Researcher: The target is a CopZ family metallochaperone from Lamprocystis: MSIELKVTGMTCQHCARAVSRALASVPGVEGAAVKLETGMALIEGQVPAEPLIRAVVDAGYQAELFVPD

The starting nanobody, numbered sequentially, is: QVQLVESGGGLVQPGGSLRLSCAASGFTSSIYAMGWFRQDPGKEREFVAALNSYDGSTAYADSVKGRFTISRDNAKNTLYLQMNNPKPEDTAVYYCARSGTVFLEDSEDEYDYWGQGTQVTVSS

Predicted starting complex, target first:
């Protein structure tokens, strides 16, 4: 199962590393990749979106569930 | 249940070669970094090498550059460390590690899953 989030507030690769670590630390997450250029995070694992968004906010950024058009 | 199992350790002569394997099982994600660390008794774990699952990029500790090569076989879910021209100072327990991020971190704190370790002894 995978979830995509739109993350805002990242300004450098250090920010992308921090968001990735925060997401990967959520129970149920097996992997998390974050692209600074697009603000997109891809999360793989059996995990609801709510704790993922909370982890990003707790790390000092903003996130919302990405819904493709 | 996820698991990492190292194998291939043993006794090797200086100037020889040895290949370590790390079999990964139970993981469903293709987003990861995996690496090798090593530890002498009474010391902290030392970074050896890491590999990014997404773009295949690698990083090596300076002490092993040009002698060790990290690689993987996706079909077998197995990570390898090829140890060429080993030296007595390479003697250690080698650990396989996996992170849920793709960054090639050299700190053990950034890795979420660990194997049991395999002993490598380079004769003096």

Modeller: All structures and binding outcomes here are computed predictions, not measurements.

Researcher: Take S29T, I31S and Y113P. In the binder's CDR1, Ser29 hydrogen-bonds to target Glu30 and Glu44, while Ile31 rests on target strand residues Gly31, Ala32, Ala33, Leu42 and Glu44. CDR3's Tyr113 grazes target Val29. Is this mutant a gain or a loss?

Modeller: A large predicted loss. No reliable binding pose emerges, perhaps partly because serine is too small and polar for that strand patch.

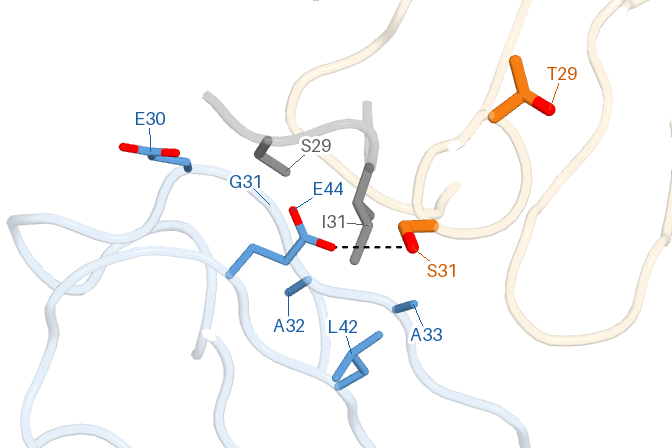
I31S and S29T near target Glu30, Leu42 and Glu44, with old side chains gray, new ones orange and target residues blue. Here and below, any dashes link polar atoms that lie close in one sampled model; the text follows the consensus of the predictions, so the two can differ.

Researcher: Binder Phe27 brushes target Glu30, while CDR3's Glu105 and Glu110 form salt bridges with the target helix's Arg17 and Arg21. Would F27I, E105N and E110L loosen the hold?

Modeller: Yes, the predicted hold loosens. The placement is uncertain, but removing both arginines' acidic partners is a plausible cause.

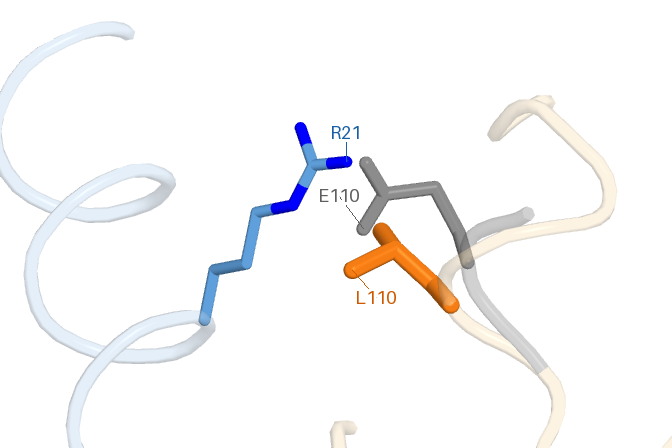
E110L beside target Arg21.

Researcher: In CDR3, Gly100 hydrogen-bonds backbone to backbone with target Ala32, and Thr101 lies against target Ser20 and Arg21. Any penalty from G100P and T101Y?

Modeller: Yes, a predicted penalty, with no dependable pose. A rigid proline beside a bulky tyrosine may distort the loop.

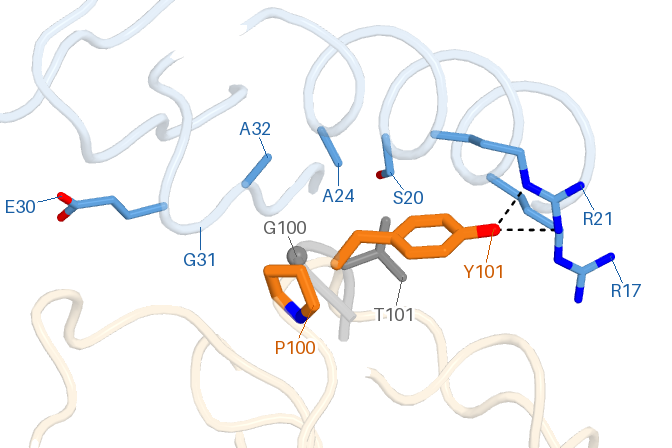
G100P and T101Y near target Ser20, Arg21 and Ala32.

Researcher: F27M, I31T and E110D alter the binder's contacts with target Glu30, the strand patch and target Arg21. Does this mutant beat the running best?

Modeller: No, it is predicted to bind far more poorly, and its position is unresolved. Threonine offers less nonpolar surface and aspartate less reach; either could matter.

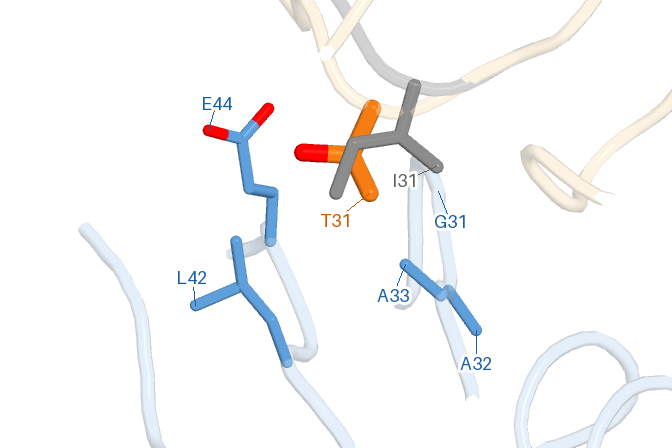
I31T near target Ala33 and Leu42.

Researcher: F27I, S29Q and I31L all fall in CDR1, where the binder meets the target's two glutamates and strand patch. Gain or loss?

Modeller: A large computed loss, without a trustworthy pose. Leucine stays hydrophobic, so shape may count, though the other mutations could be responsible.

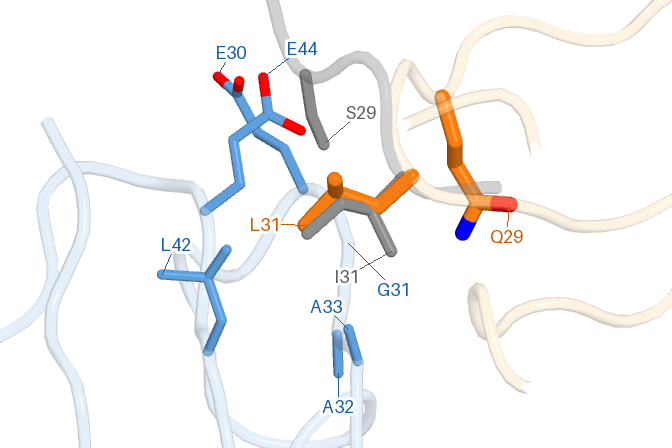
I31L and S29Q near target Glu30, Leu42 and Glu44.

Researcher: Would S29Y and Y113R loosen the hold? They replace the serine bonded to both target glutamates and the tyrosine skimming target Val29.

Modeller: Yes, the modelled hold loosens, and the contacts are uncertain. An aromatic ring may not fit the serine's space.

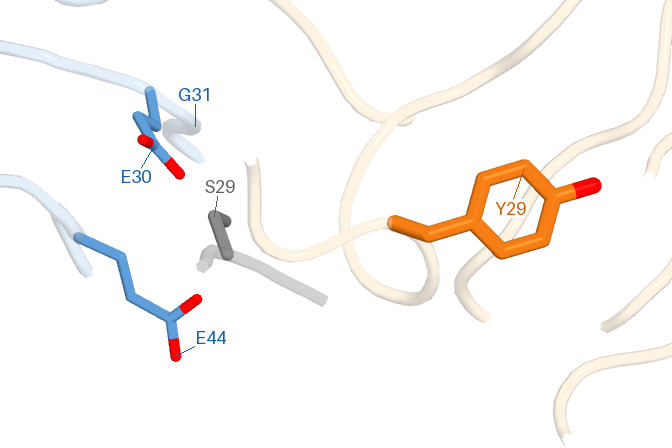
S29Y overlaid on the earlier design's pose, near target Glu30 and Glu44.

Researcher: Binder Gly100 offers only its backbone bond to target Ala32, and Phe103 leans on target Ala16, Arg17 and Ser20. Any penalty from G100H and F103M?

Modeller: None; it is a large predicted bonus, and this becomes the running best. Binder His100 keeps that bond, packs against target Glu30 and hydrogen-bonds to its backbone. Binder Met103 touches target Arg17, and CDR2's Tyr54 gains target Ala33 and Lys35. Meanwhile, binder Thr28 and Ser29 lose backbone bonds to target Glu30, and binder Thr101 leaves target Arg21. Histidine may fill space that glycine leaves empty, but neither mutation can take sole credit.

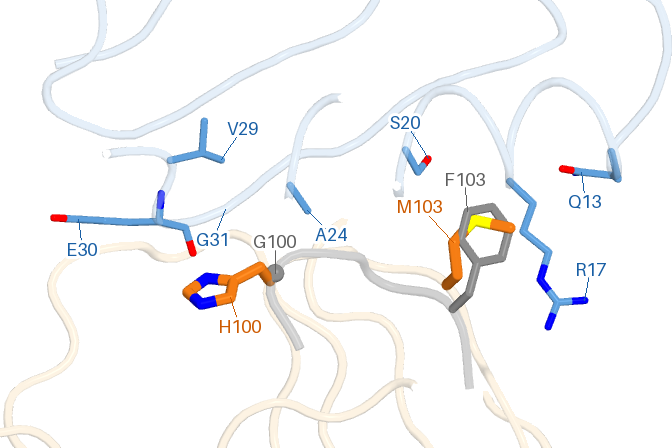
G100H and F103M near target Arg17, Ser20 and Glu30.

Researcher: On that design, consider S30T, Y54V and E105D. Binder Ser30 makes a backbone hydrogen bond to target Glu44, Tyr54 covers target Ala33, Lys35 and Leu42, and Glu105 pairs with target Arg17. Is this a better binder?

Modeller: Yes, it is predicted to be better, and all three mutations carry forward. Binder Thr30 keeps the backbone bond, Asp105 keeps the salt bridge, and Val54 only grazes target Ala33. A shorter acid may cost less to hold still, but the contacts don't explain the gain.

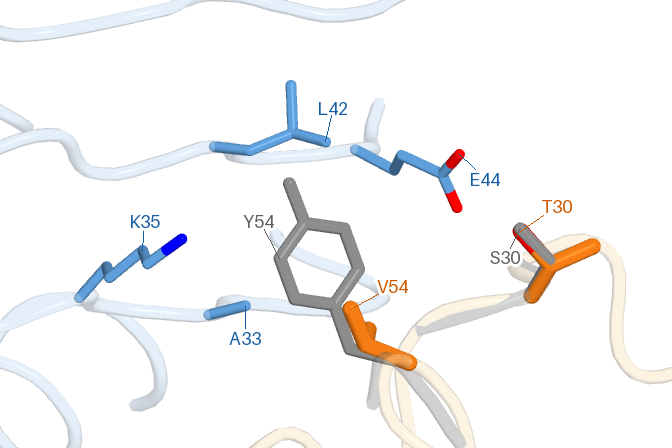
Y54V and S30T near target Ala33, Lys35 and Glu44.

Researcher: T30S and D105E restore the earlier partners of target Glu44 and Arg17, while I31R replaces the isoleucine on the strand patch. Gain or loss?

Modeller: A heavy predicted loss, with no settled pose. Burying a charge on that mostly nonpolar patch is probably costly, though the reversions may contribute.

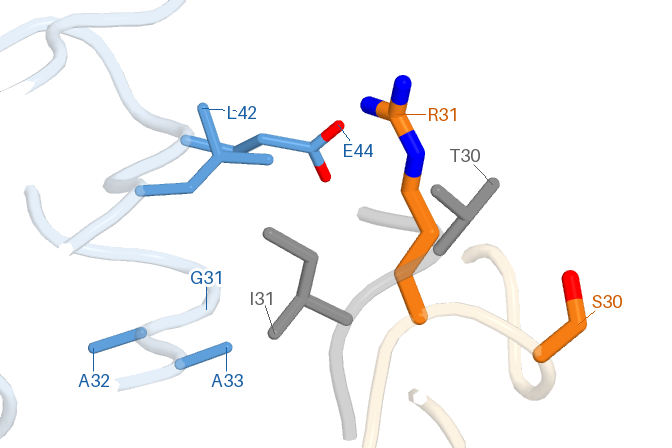
I31R and T30S overlaid on the earlier design's pose, near target Leu42 and Glu44.

Researcher: Would I31N and D105N, at the strand patch and the bridge to target Arg17, loosen the hold?

Modeller: Yes, the computed hold loosens greatly, leaving the arrangement unclear. The amides likely sacrifice both hydrophobic packing and charge pairing.

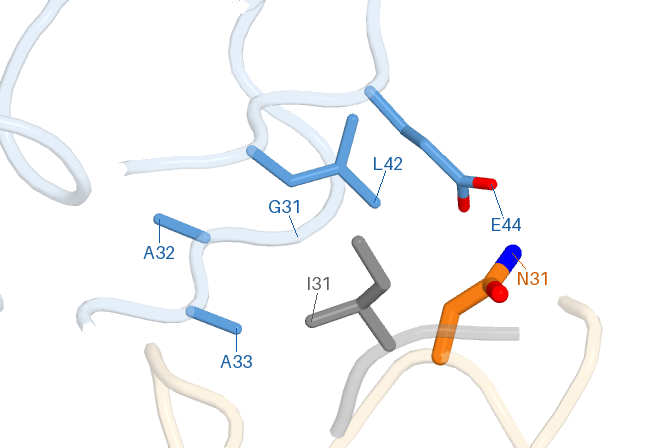
I31N overlaid on the earlier design's pose, near target Ala33 and Leu42.

Researcher: Binder Asn52 has no consistent contact, Met103 lies on target Arg17 and Ser20, and Asp105 pairs with that arginine. Any penalty from N52S, M103F and D105K?

Modeller: Yes, a steep predicted penalty. Binder Ser52 still lacks a partner and Phe103 adds target Ala16, but the new lysine sits near target Arg17, suggesting charge repulsion.

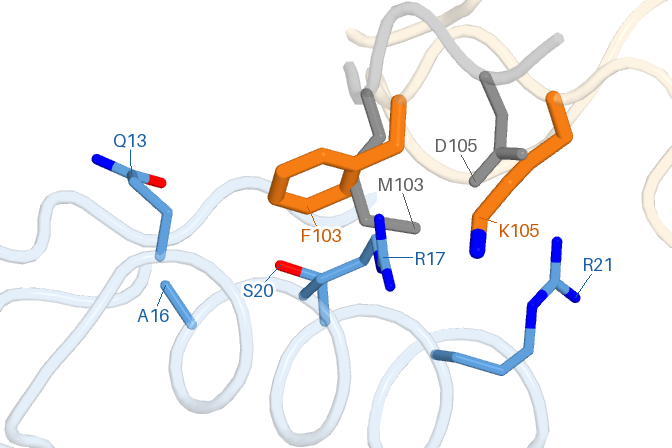
M103F and D105K near target Ala16, Arg17 and Ser20.

Researcher: Binder His100 engages target Glu30 and Ala32, and Thr101 touches target Ser20. Do H100P and T101Y improve on the running best?

Modeller: No, predicted binding is much poorer. Binder Pro100 keeps the backbone bond but trades target Glu30 for Ala24. Binder Tyr101 adds target Arg21, Ala24 and Ala32, while Met103 loses target Ser20. The added contacts apparently fail to repay the lost ones.

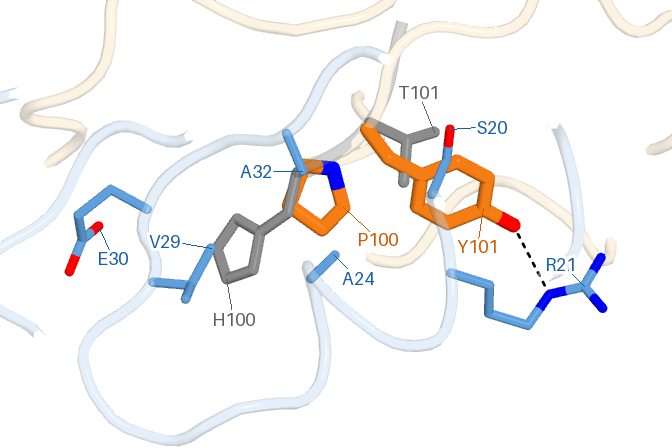
H100P and T101Y near target Arg21, Ala24 and Glu30.

Researcher: I31Y and M103Q replace the binder's nonpolar contacts with the strand patch and with target Arg17 and Ser20. Gain or loss?

Modeller: A large modelled loss. Binder Tyr31 touches the same residues, Gln103 retains only target Arg17, and Val102 gains a backbone bond to target Ala32. These modest shifts don't account for so large a drop.

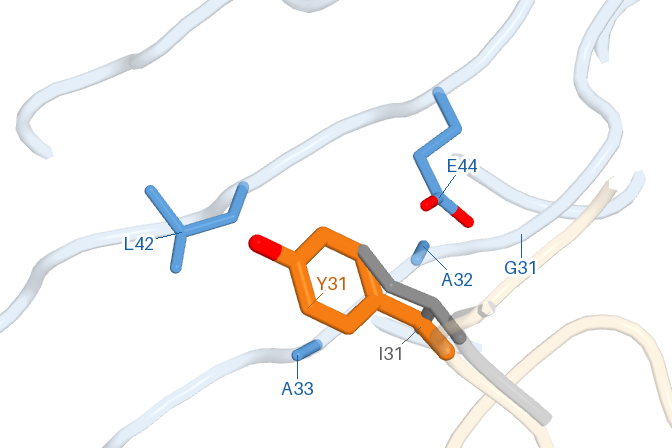
I31Y near target Ala33, Leu42 and Glu44.

Researcher: Would S29E, I31W and M103E loosen the hold? They change those same nonpolar contacts, plus the serine against target Glu30 and Glu44.

Modeller: Yes, it is expected to loosen sharply, and no credible pose appears. Binder Glu29 may repel those acids, and tryptophan may crowd the patch.

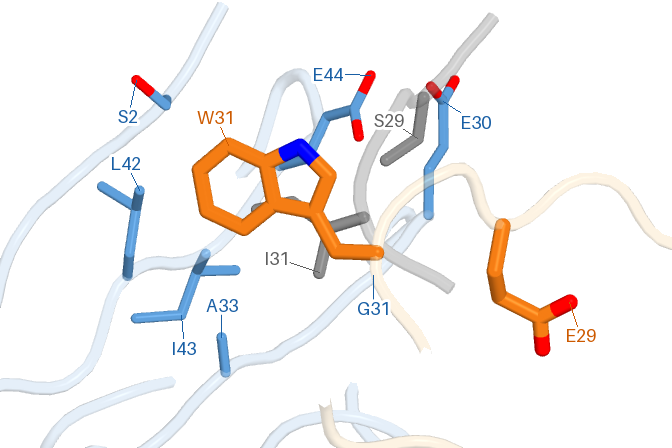
I31W and S29E near target Glu30, Leu42 and Glu44.

Researcher: Binder Thr28 hydrogen-bonds to target Glu30, and Asp105 bridges to target Arg17. Any penalty from T28S and D105Q?

Modeller: Yes, a predicted penalty. Both new residues merely brush their partners, so the missing hydrogen bond and salt bridge are the likely cost.

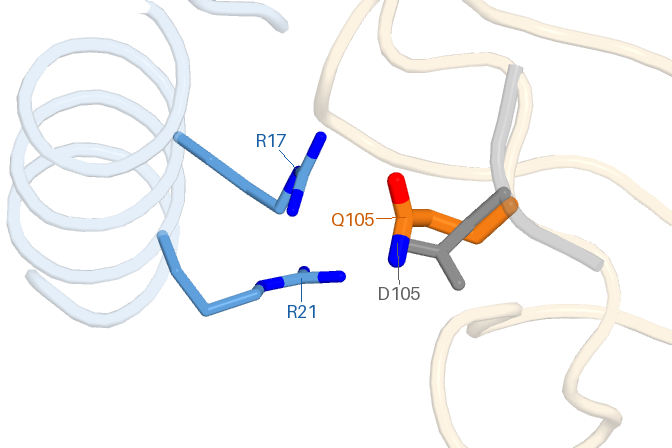
D105Q near target Arg17 and Arg21.

Researcher: T101Y, M103F and D105L rework the CDR3 stretch that meets target Ser20 and Arg17. Is this mutant the better binder?

Modeller: No, it is computed to be far poorer. Binder Tyr101 spreads across the helix and Phe103 reaches target Gln13 and Ala16, but Leu105 finds no steady partner, and His100 loses its packing on target Glu30. Extra aromatic contact seemingly cannot offset the missing salt bridge and shifted packing.

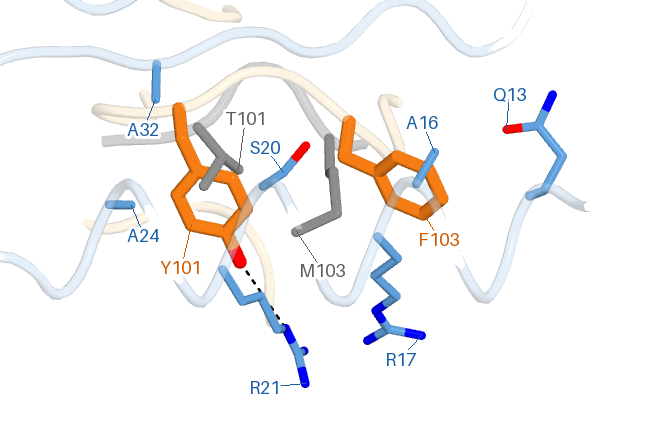
T101Y and M103F near target Gln13, Arg17 and Arg21.

Researcher: T30S, H100P and T101Y change the binder residues touching target Glu44, Glu30, Ala32 and Ser20. Gain or loss?

Modeller: A large predicted loss, with no reliable placement. The proline and tyrosine pair again may suit the loop badly.

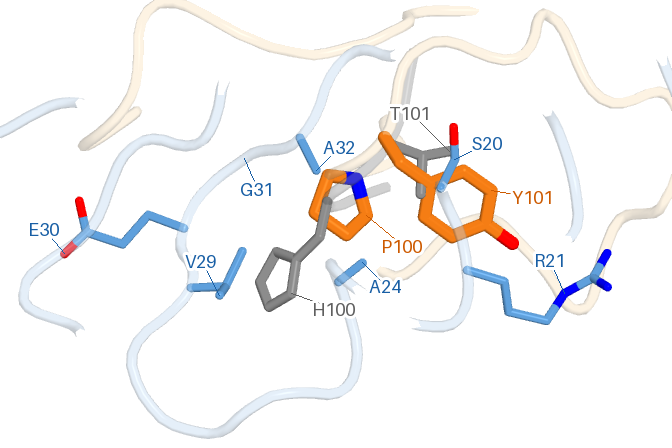
H100P and T101Y near target Ser20, Glu30 and Ala32.

Researcher: Binder Thr28 and Ser29 hydrogen-bond to target Glu30 and Glu44, respectively. Would T28V and S29N loosen the hold?

Modeller: Yes, the predicted hold is far looser and the pose doubtful. Both hydroxyls disappear with little change in size, suggesting that their hydrogen bonds matter.

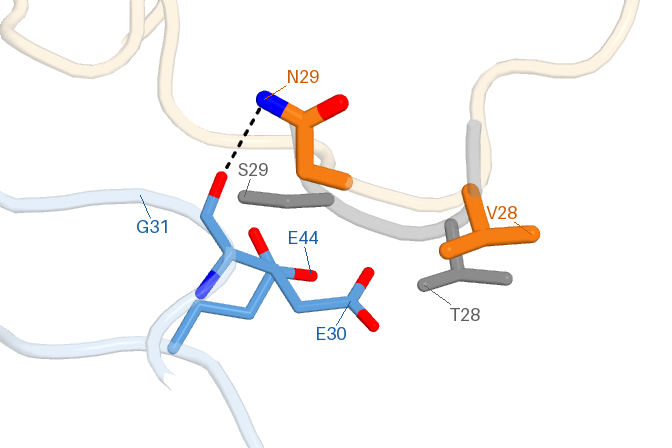
T28V and S29N near target Glu30 and Glu44.

Researcher: Which design is best overall?

Modeller: The one carrying S30T, Y54V, G100H, F103M and E105D, with a confidently modelled interface and far better predicted binding than the start: QVQLVESGGGLVQPGGSLRLSCAASGFTSTIYAMGWFRQDPGKEREFVAALNSVDGSTAYADSVKGRFTISRDNAKNTLYLQMNNPKPEDTAVYYCARSHTVMLDDSEDEYDYWGQGTQVTVSS

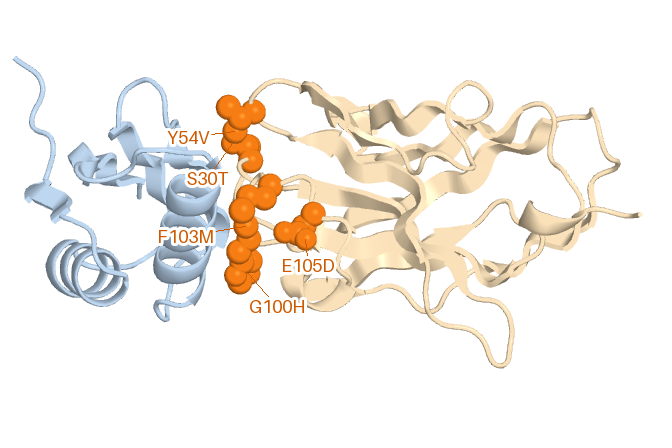
The final complex, with the target pale blue, the binder pale orange and side chains that differ from the start as orange spheres.

Researcher: What does this target want from a binder?

Modeller: Along the target's strands, the predictions favor small hydroxyl residues at binder positions 28 to 30, facing target Glu30 and Glu44, and isoleucine at 31 on the nonpolar patch. They also favor binder His100 against target Glu30, with its backbone bonded to target Ala32. Along the helix, they favor the binder's compact Thr101 and flexible, nonpolar Met103, with acids at 105 and 110 pairing with target Arg17 and Arg21.

They disfavor replacing binder Ile31, enlarging Ser29, combining Pro100 with Tyr101, and making position 105 neutral or positive. Every mutant changes several residues, so each single-position preference remains an inference.